# Fitting a nanobody to a primase/polymerase domain

A lone glutamate sits among the strands of our site, sharing the surface with histidines, arginines and nonpolar side chains. What would you put against such a mixture? The target is the N-terminal region of a bifunctional DNA primase/polymerase from Streptoalloteichus.

Target sequence: MSDMPAIPSPQNEEPSHDLHVSPSPTLAAVLYRRWGWPVAVDGAHLLLTTGPAMCAVELPDLVTRWVHRFLTLRLLAGPVVGLPGPRPRSALLAGSAEDAAPATLDLLDRGGAVVHRAGAVFPMPPSRLATGRVFWRVAPAPSTPWLPPFSAVVAALRHLPRPG

Starting nanobody: QVQLVESGGGLVQAGGSLRLSCAASGSTISNSNMGWYRQAPGKERELVAAIFYFGYIKYADSVKGRFTISRDNAKNTVYLQMNSLKPEDTAVYYCNFDRRTLDIGSGGTDNYWGKGTPVTVSS

Folding the sequences together gives this model.
């Protein structure tokens, strides 16, 4: 490999839905609800209400990529939502964070994570935001998506290299 | 510290209009969820309108079509335009700021409230 840090590459990782007709928020919501995801549609937005069913852990794109790889190697990887914008971020979908200790939430916050939990509303693909369309960076499995437990995401974040 | 100063409340006759303002200081509003809540005497505080950091806007069913929430990031201010006011809109209106940091964490979750601005709608 001569010098190819090809993060978004046709050969390595591609958003499969770039060149395809995206489902409407209504059609996508039918599928997500079948998986038990607590979503609702309001206009161009498909909104997840986080809570006992699941949470979303939002991070800078680069950090999310490391966490996803860490989890993949342990067979714990789940879906990743991409958020558009000039400083793009993504969110790992995970099981409930409702029982997380305050110290754990503080650690994650200091590390730059935003944990969407406890009724917080989070935009899901294919919501349209002012900054662009919400998309799947890592799509859920077609049959029955599996979500890592929140504790697995925490463990991954604790294993990130720390400068200093 | 985030501080919120509401203004624009007062007495107005039914069918009239008011524009509430909420000026924030101590943090920028562009990466925050902002909202207006109201509380009538003897009732629970209820959501009126929210504008989320990603641009989604939510209204209570009772105000949909009559009220409009907006923000001006340059002035660090959120507005609630209230048209076609009814006596049942009488309440103290509170601004809410739910701080969100996209680049750095600072321990704990911040949720701030203004002191409220009373609105009275007479028949």
């Amino acid at each position: 490999m001569s010098d190819m840090p090809a993060i978004p590459s046709p050969q390595n990782e591609e958003p499969s839905h770039d060149l395809h007709v995206s489902p409407s928020p209504t059609l996508a919501a039918v599928l997500y609800r079948r998986w038990g995801w607590p979503v609702a549609v309001d206009g161009a937005h498909l909104l997840l209400t986080t809570g006992p069913a699941m949470c979303a852990v939002e991070l800078p794109d680069l950090v999310t990529r490391w966490v996803h790889r860490f989890l993949t190697l342990r067979l714990l990887a789940g879906p990743v939502v991409g958020l558009p914008g000039p400083r793009p971020r993504s969110a790992l979908l995970a099981g409930s964070a409702e029982d997380a200790a305050p110290a754990t939430l503080d650690l994650l916050d200091r590390g730059g994570a935003v944990v969407h939990r406890a009724g917080a509303v989070f935009p899901m693909p294919p919501s349209r935001l002012a900054t662009g369309r919400v998309f799947w960076r890592v799509a859920p499995a077609p049959s029955t998506p599996w979500l890592p437990p929140f504790s697995a995401v925490v463990a991954a974040l604790r294993h990130l290299p720390r400068p200093g | 510290q985030v501080q919120l100063v509401e203004s624009g409340g007062g007495l107005v006759q039914a069918g009239g209009s008011l524009r509430l303002s909420c000026a924030a200081s101590g943090s920028t509003i562009s990466n925050s969820n902002m909202g207006w809540y109201r509380q009538a005497p003897g009732k629970e505080r209820e959501l009126v309108a929210a504008i989320f950091y990603f641009g989604y806007i939510k209204y209570a069913d009772s105000v949909k079509g009559r009220f409009t929430i907006s923000r001006d990031n340059a002035k660090n201010t959120v507005y609630l335009q209230m048209n076609s006011l009814k006596p049942e809109d009488t309440a103290v209106y509170y601004c809410n700021f739910d701080r969100r940091t996209l680049d750095i964490g600072s321990g704990g979750t911040d949720n701030y409230w203004g002191k409220g601005t009373p609105v009275t709608v007479s028949s």

Every structure and outcome here is computed, not measured. Numbering is sequential along each chain, and each candidate is compared with its parent, the best design so far.

## Candidate 1

The starting nanobody has no reliable pose, so Arg100, in its CDR3 loop, has no assignable contacts. Where would you sort Arg100Met: stronger binder, weaker binder or no change?

Result: A weaker predicted binder, so we keep the parent. The pose remains uncertain, leaving no contacts to explain the loss.

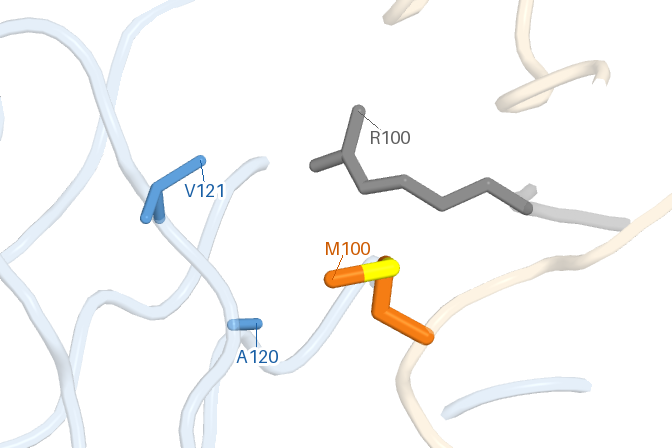
Arg100Met, with the old binder laid onto the new pose: old side chain gray, new one orange, and target Ala120 and Val121 blue. Throughout, dashed lines are the polar contacts of just the one model drawn; the description keeps to bonds found in a majority of the models.

## Candidate 2

Leu102, also in CDR3, likewise has no known contacts. Does Leu102Gly give the target a stronger partner?

Result: Yes, a stronger one in the model, and our new parent. A pose emerges, with Gly102 grazing target Arg117 and Ala120. Glycine may allow a turn or close approach that a side chain hinders.

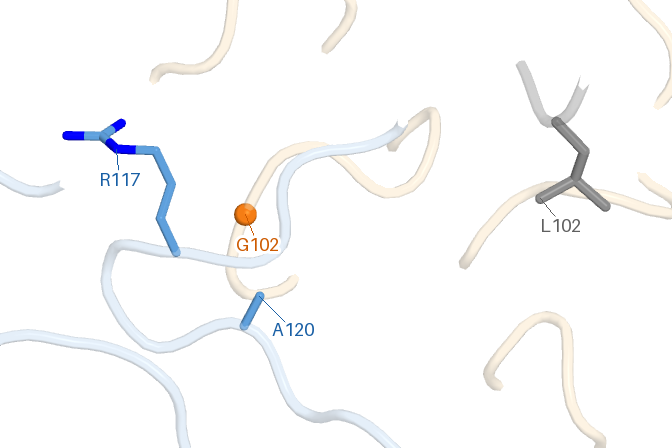
Leu102Gly beside target Arg117 and Ala120, with the old binder laid onto the new pose.

## Candidate 3

Binder Arg99 forms a salt bridge with target Asp109, while Gly102 brushes target Arg117 and Ala120. What would you expect Arg99Leu/Gly102Ala to do to binding?

Result: Probably weaken it, the prediction says. The binder can no longer be placed reliably. Losing the charge pair or adding a methyl group could each be responsible.

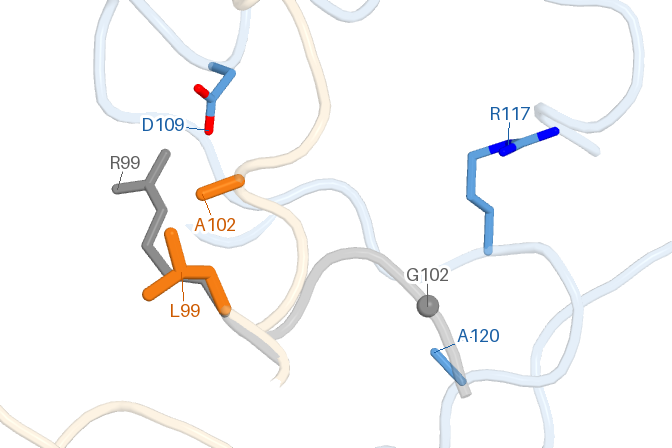
Arg99Leu/Gly102Ala laid onto the parent's pose, with target Asp109, Arg117 and Ala120.

## Candidate 4

In CDR3, Asp98 makes no lasting target contact, and Gly102 only its light ones. Is Asp98Asn/Gly102Phe stronger, weaker or unchanged?

Result: Weaker, as computed, with no dependable pose. The ring at 102 may crowd the loop, though the two changes are not separated here.

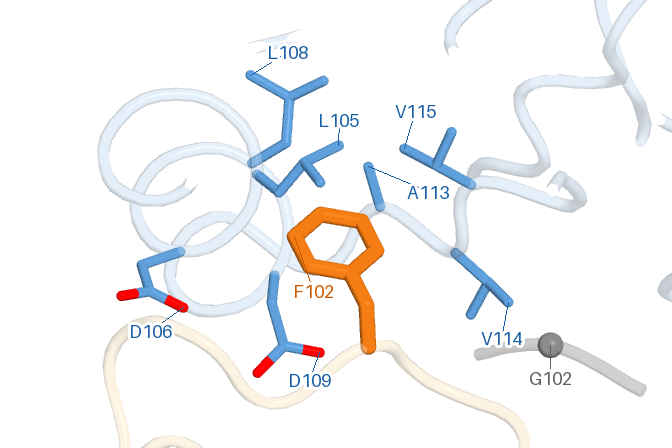
Gly102Phe laid onto the parent's pose, with target residues including Leu105, Asp109 and Val114.

## Candidate 5

Tyr53 in CDR2 hydrogen-bonds to our glutamate, target Glu58, and rests against target His116. Asp103 in CDR3 lies against target Gly119. Can you tell whether Tyr53Trp/Asp103Pro makes a stronger partner?

Result: Yes, a far stronger predicted partner, and both changes carry forward. The pose shifts. Trp53 spreads across target Leu83, His116, Phe122 and Pro123, while Pro103 meets target Ala118 and Gly119. The larger ring plausibly buries enough surface to repay the lost hydrogen bond, and proline may stiffen CDR3. We cannot credit either alone.

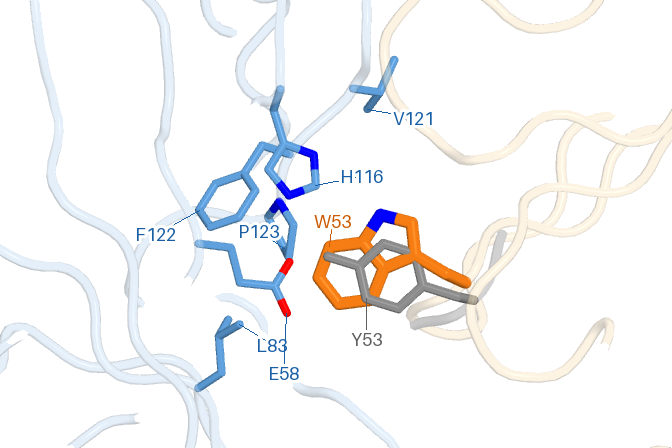
Tyr53Trp among target Glu58, Leu83, His116, Val121, Phe122 and Pro123.

## Candidate 6

In CDR2, Phe54 nestles among target His45, Leu47, Val121, Pro123 and Leu129. Nearby Tyr56 leans on target Asp42, His45 and Leu47 and hydrogen-bonds to that aspartate. What should Phe54Tyr/Tyr56Ser do, if anything?

Result: Greatly weaken predicted binding, leaving no trustworthy pose. A hydroxyl at 54 may be costly to bury in a largely nonpolar patch, and serine is probably too short to replace the ring at 56.

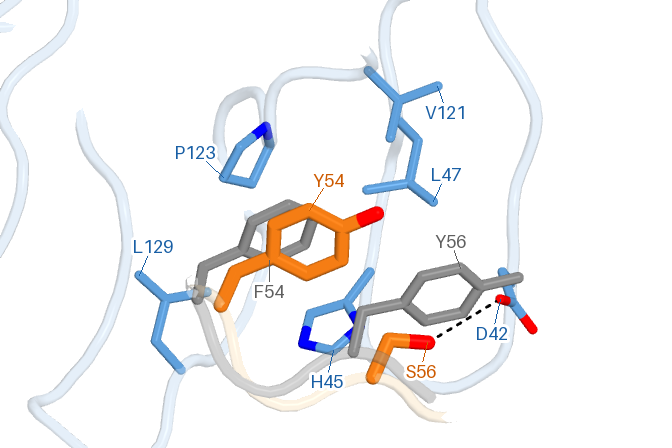
Phe54Tyr/Tyr56Ser with target Asp42, His45, Leu47, Val121, Pro123 and Leu129.

## Candidate 7

Binder Tyr56 offers its hydroxyl to target Asp42, and Gly102 now skims the target from Arg117 to Ala120. Which bin takes Tyr56Phe/Gly102Asp: stronger, weaker or no change?

Result: Much weaker in the model. The pose moves. Phe56 keeps the ring contacts but cannot make the hydrogen bond, and Asp102 finds no steady partner. Both the missing hydroxyl and the loss of glycine may contribute.

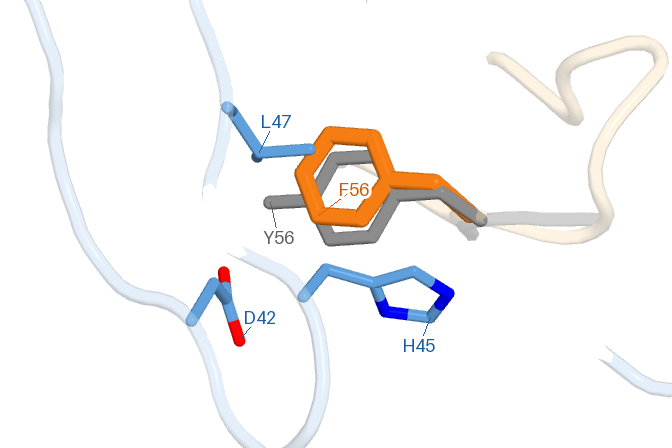
Tyr56Phe beside target Asp42, His45 and Leu47.

## Candidate 8

Neither Thr28 in CDR1 nor Asp98 in CDR3 touches the target consistently. Would Thr28Ser/Asp98Asn give it a stronger partner than the parent?

Result: Yes, stronger by prediction, and this becomes the parent. Neither new residue makes a steady contact, but binder Arg99 regains its salt bridge with target Asp109. Removing the neighboring negative charge might free that arginine, although Asp98Asn is never tested alone.

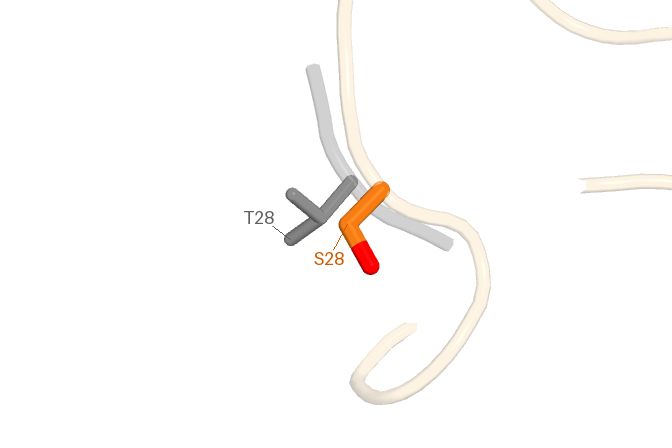
Thr28Ser, with no target residue near enough to draw.

## Candidate 9

Binder Trp53 covers target Leu83, His116, Phe122 and Pro123, while Thr101 in CDR3 shares a backbone-to-backbone hydrogen bond with target Arg117. How would you expect binding to respond to Trp53Met/Thr101Asp?

Result: It is predicted to weaken sharply, and the pose becomes uncertain. Flexible methionine probably cannot replace a broad, flat ring. Aspartate has the same backbone as threonine, but its charge might unsettle the pairing.

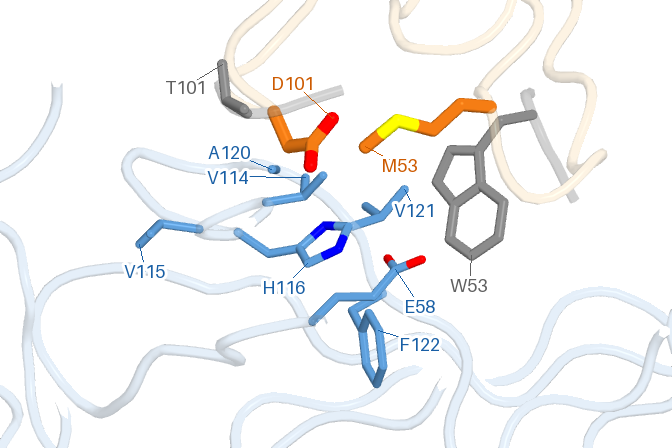
Trp53Met/Thr101Asp with target residues including Glu58, Val115, His116 and Phe122.

## Candidate 10

Return to binder Phe54, on the patch around target Leu47 and Val121, and Tyr56, bonded to target Asp42. Would you file Phe54Leu/Tyr56Glu under stronger, weaker or unchanged?

Result: Far weaker, as modelled, with no convincing pose. Leucine is nonpolar but offers less surface than phenylalanine, and glutamate may be repelled by target Asp42.

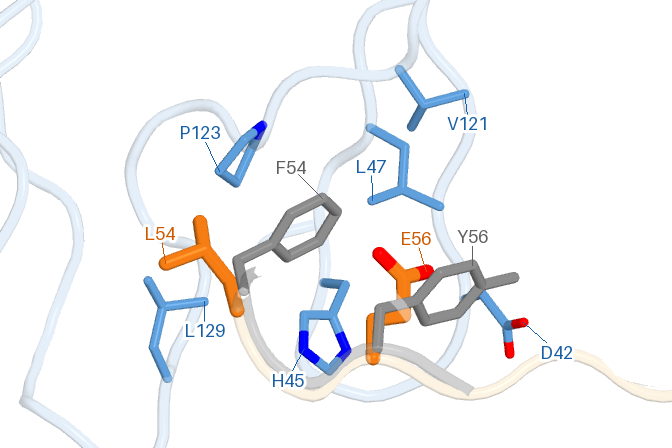
Phe54Leu/Tyr56Glu laid onto the parent's pose, with target Asp42, His45, Leu47, Val121, Pro123 and Leu129.

## Candidate 11

The binder's Thr109 and Asn111 lie late in CDR3, without stable target contacts. Does the target get a stronger partner from Thr109Asp/Asn111Gly?

Result: Yes, a stronger computed partner, and we keep both changes. Neither new residue engages the target steadily, and binder Pro103 even loses its contact with target Ala118. The contacts do not explain this gain.

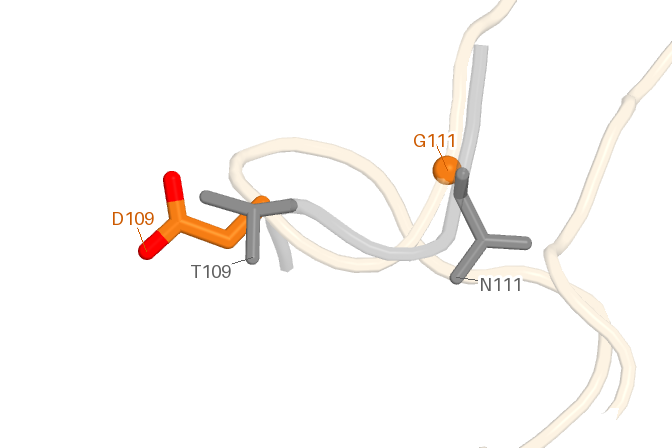
Thr109Asp/Asn111Gly, with no target residue close enough to show.

## Candidate 12

Binder Gly102 lightly brushes target Arg117 through Ala120, and Pro103 sits against target Gly119. What do you anticipate from Gly102Phe/Pro103Asp?

Result: A large drop in predicted binding. Phe102 just reaches target Ala120, and Asp103 still meets target Gly119. Binder Thr101 picks up target Val114 but loses its backbone bond to target Arg117, while binder Arg100 loses both its packing and its backbone bond with target His116. The changes seem to distort the loop, at their neighbors' expense.

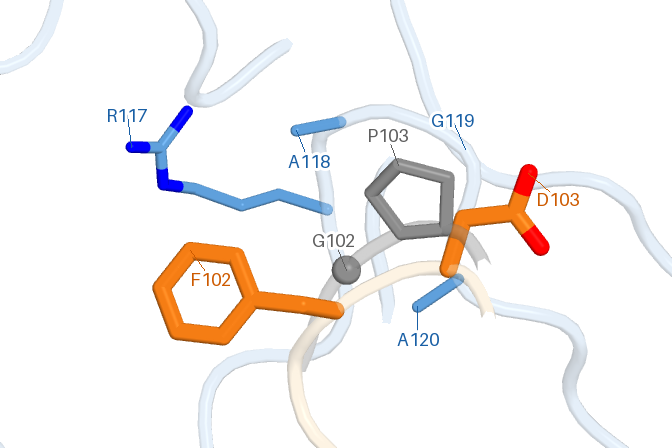
Gly102Phe/Pro103Asp beside target Arg117, Ala118, Gly119 and Ala120.

## Candidate 13

Now take binder Gly102 alone, with its faint contacts along the same target stretch. Is the reversal Gly102Leu stronger, weaker or no different?

Result: A weaker binder by prediction. Leu102 grazes only target Ala120, though binder Thr101 gains contact with target Val114. This single change supports the inference that glycine's compactness or backbone freedom matters here.

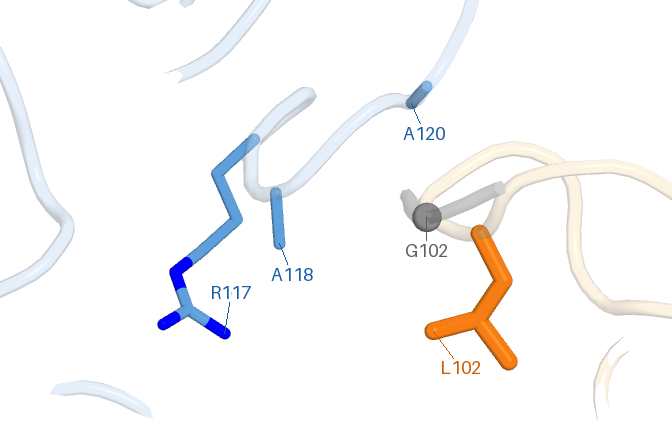
Gly102Leu beside target Arg117, Ala118 and Ala120.

## Candidate 14

Binder Phe54 lies against target His45, Leu47, Val121, Pro123 and Leu129. Could Phe54Arg make a stronger partner?

Result: No, a far weaker one in the model, without a reliable pose. This time position 54 alone is responsible. Arginine's charged tip prefers water and probably suits these mostly nonpolar neighbors poorly.

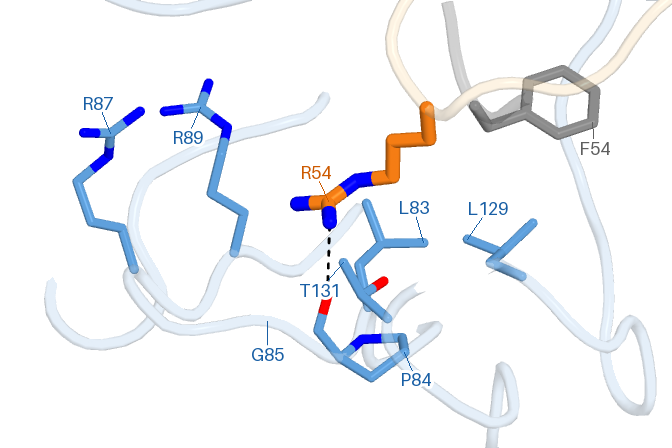
Phe54Arg with target residues including Leu83, Arg87, Arg89 and Leu129.

## Candidate 15

In CDR2, Phe52 presses on target Val121, and Tyr56 holds its hydrogen bond to target Asp42. What would Phe52Ile/Tyr56Phe do to binding strength?

Result: Probably weaken it, by the computation, so the parent stays. Ile52 scarcely reaches target Val121, and Phe56 keeps its packing without the hydrogen bond. Binder Ile104 gains contact with that valine, but Arg100 and Thr101 lose their backbone bonds to target His116 and Arg117, and Thr101 leaves target Val115. Changes in CDR2 apparently affect how CDR3 sits.

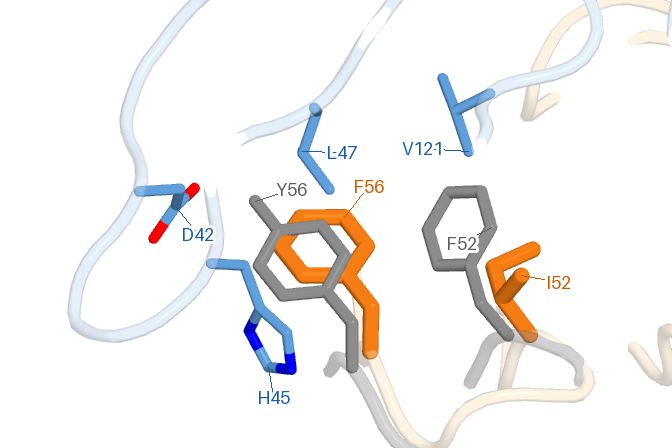
Phe52Ile/Tyr56Phe with target Asp42, His45, Leu47 and Val121.

## What does this target want?

The best design is candidate 11, which carries Thr28Ser/Tyr53Trp/Asp98Asn/Leu102Gly/Asp103Pro/Thr109Asp/Asn111Gly. It is predicted to bind far better than the start, with a confidently modelled interface.

Final sequence: QVQLVESGGGLVQAGGSLRLSCAASGSSISNSNMGWYRQAPGKERELVAAIFWFGYIKYADSVKGRFTISRDNAKNTVYLQMNSLKPEDTAVYYCNFNRRTGPIGSGGDDGYWGKGTPVTVSS

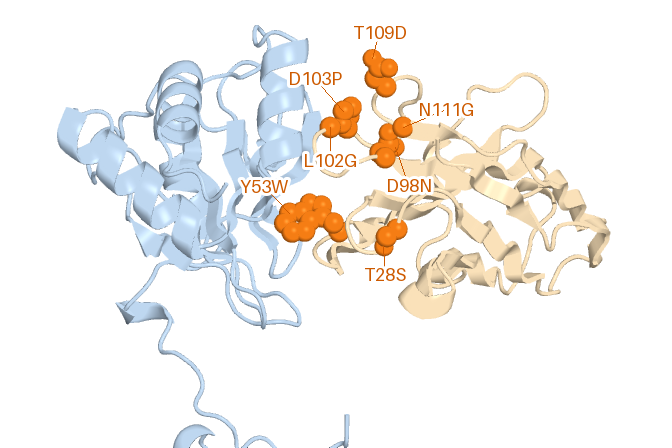
The final complex, target pale blue and binder pale orange, with side chains that differ from the start as orange spheres.

The predictions favor an aromatic CDR2. Phe52 covers target Val121, Trp53 spans the surface around target His116 and Phe122, and Phe54 occupies the nonpolar patch around target Leu47. Tyr56 supplies both a ring for packing and a hydroxyl for target Asp42.

In CDR3, they favor a loop that lets Arg100 and Thr101 make backbone hydrogen bonds to target His116 and Arg117. Arg100 also forms a salt bridge with target Glu58, despite the like charge of target Arg89 nearby. Glycine at 102, followed by proline against target Gly119, appears to support that shape.

They argue most directly against arginine at binder position 54 and bulk at 102. On the less certain evidence of paired changes, they also favor keeping the rings at 52, 53 and 56, preserving the hydroxyl at 56, and avoiding acidic side chains at 56 and 101 through 103.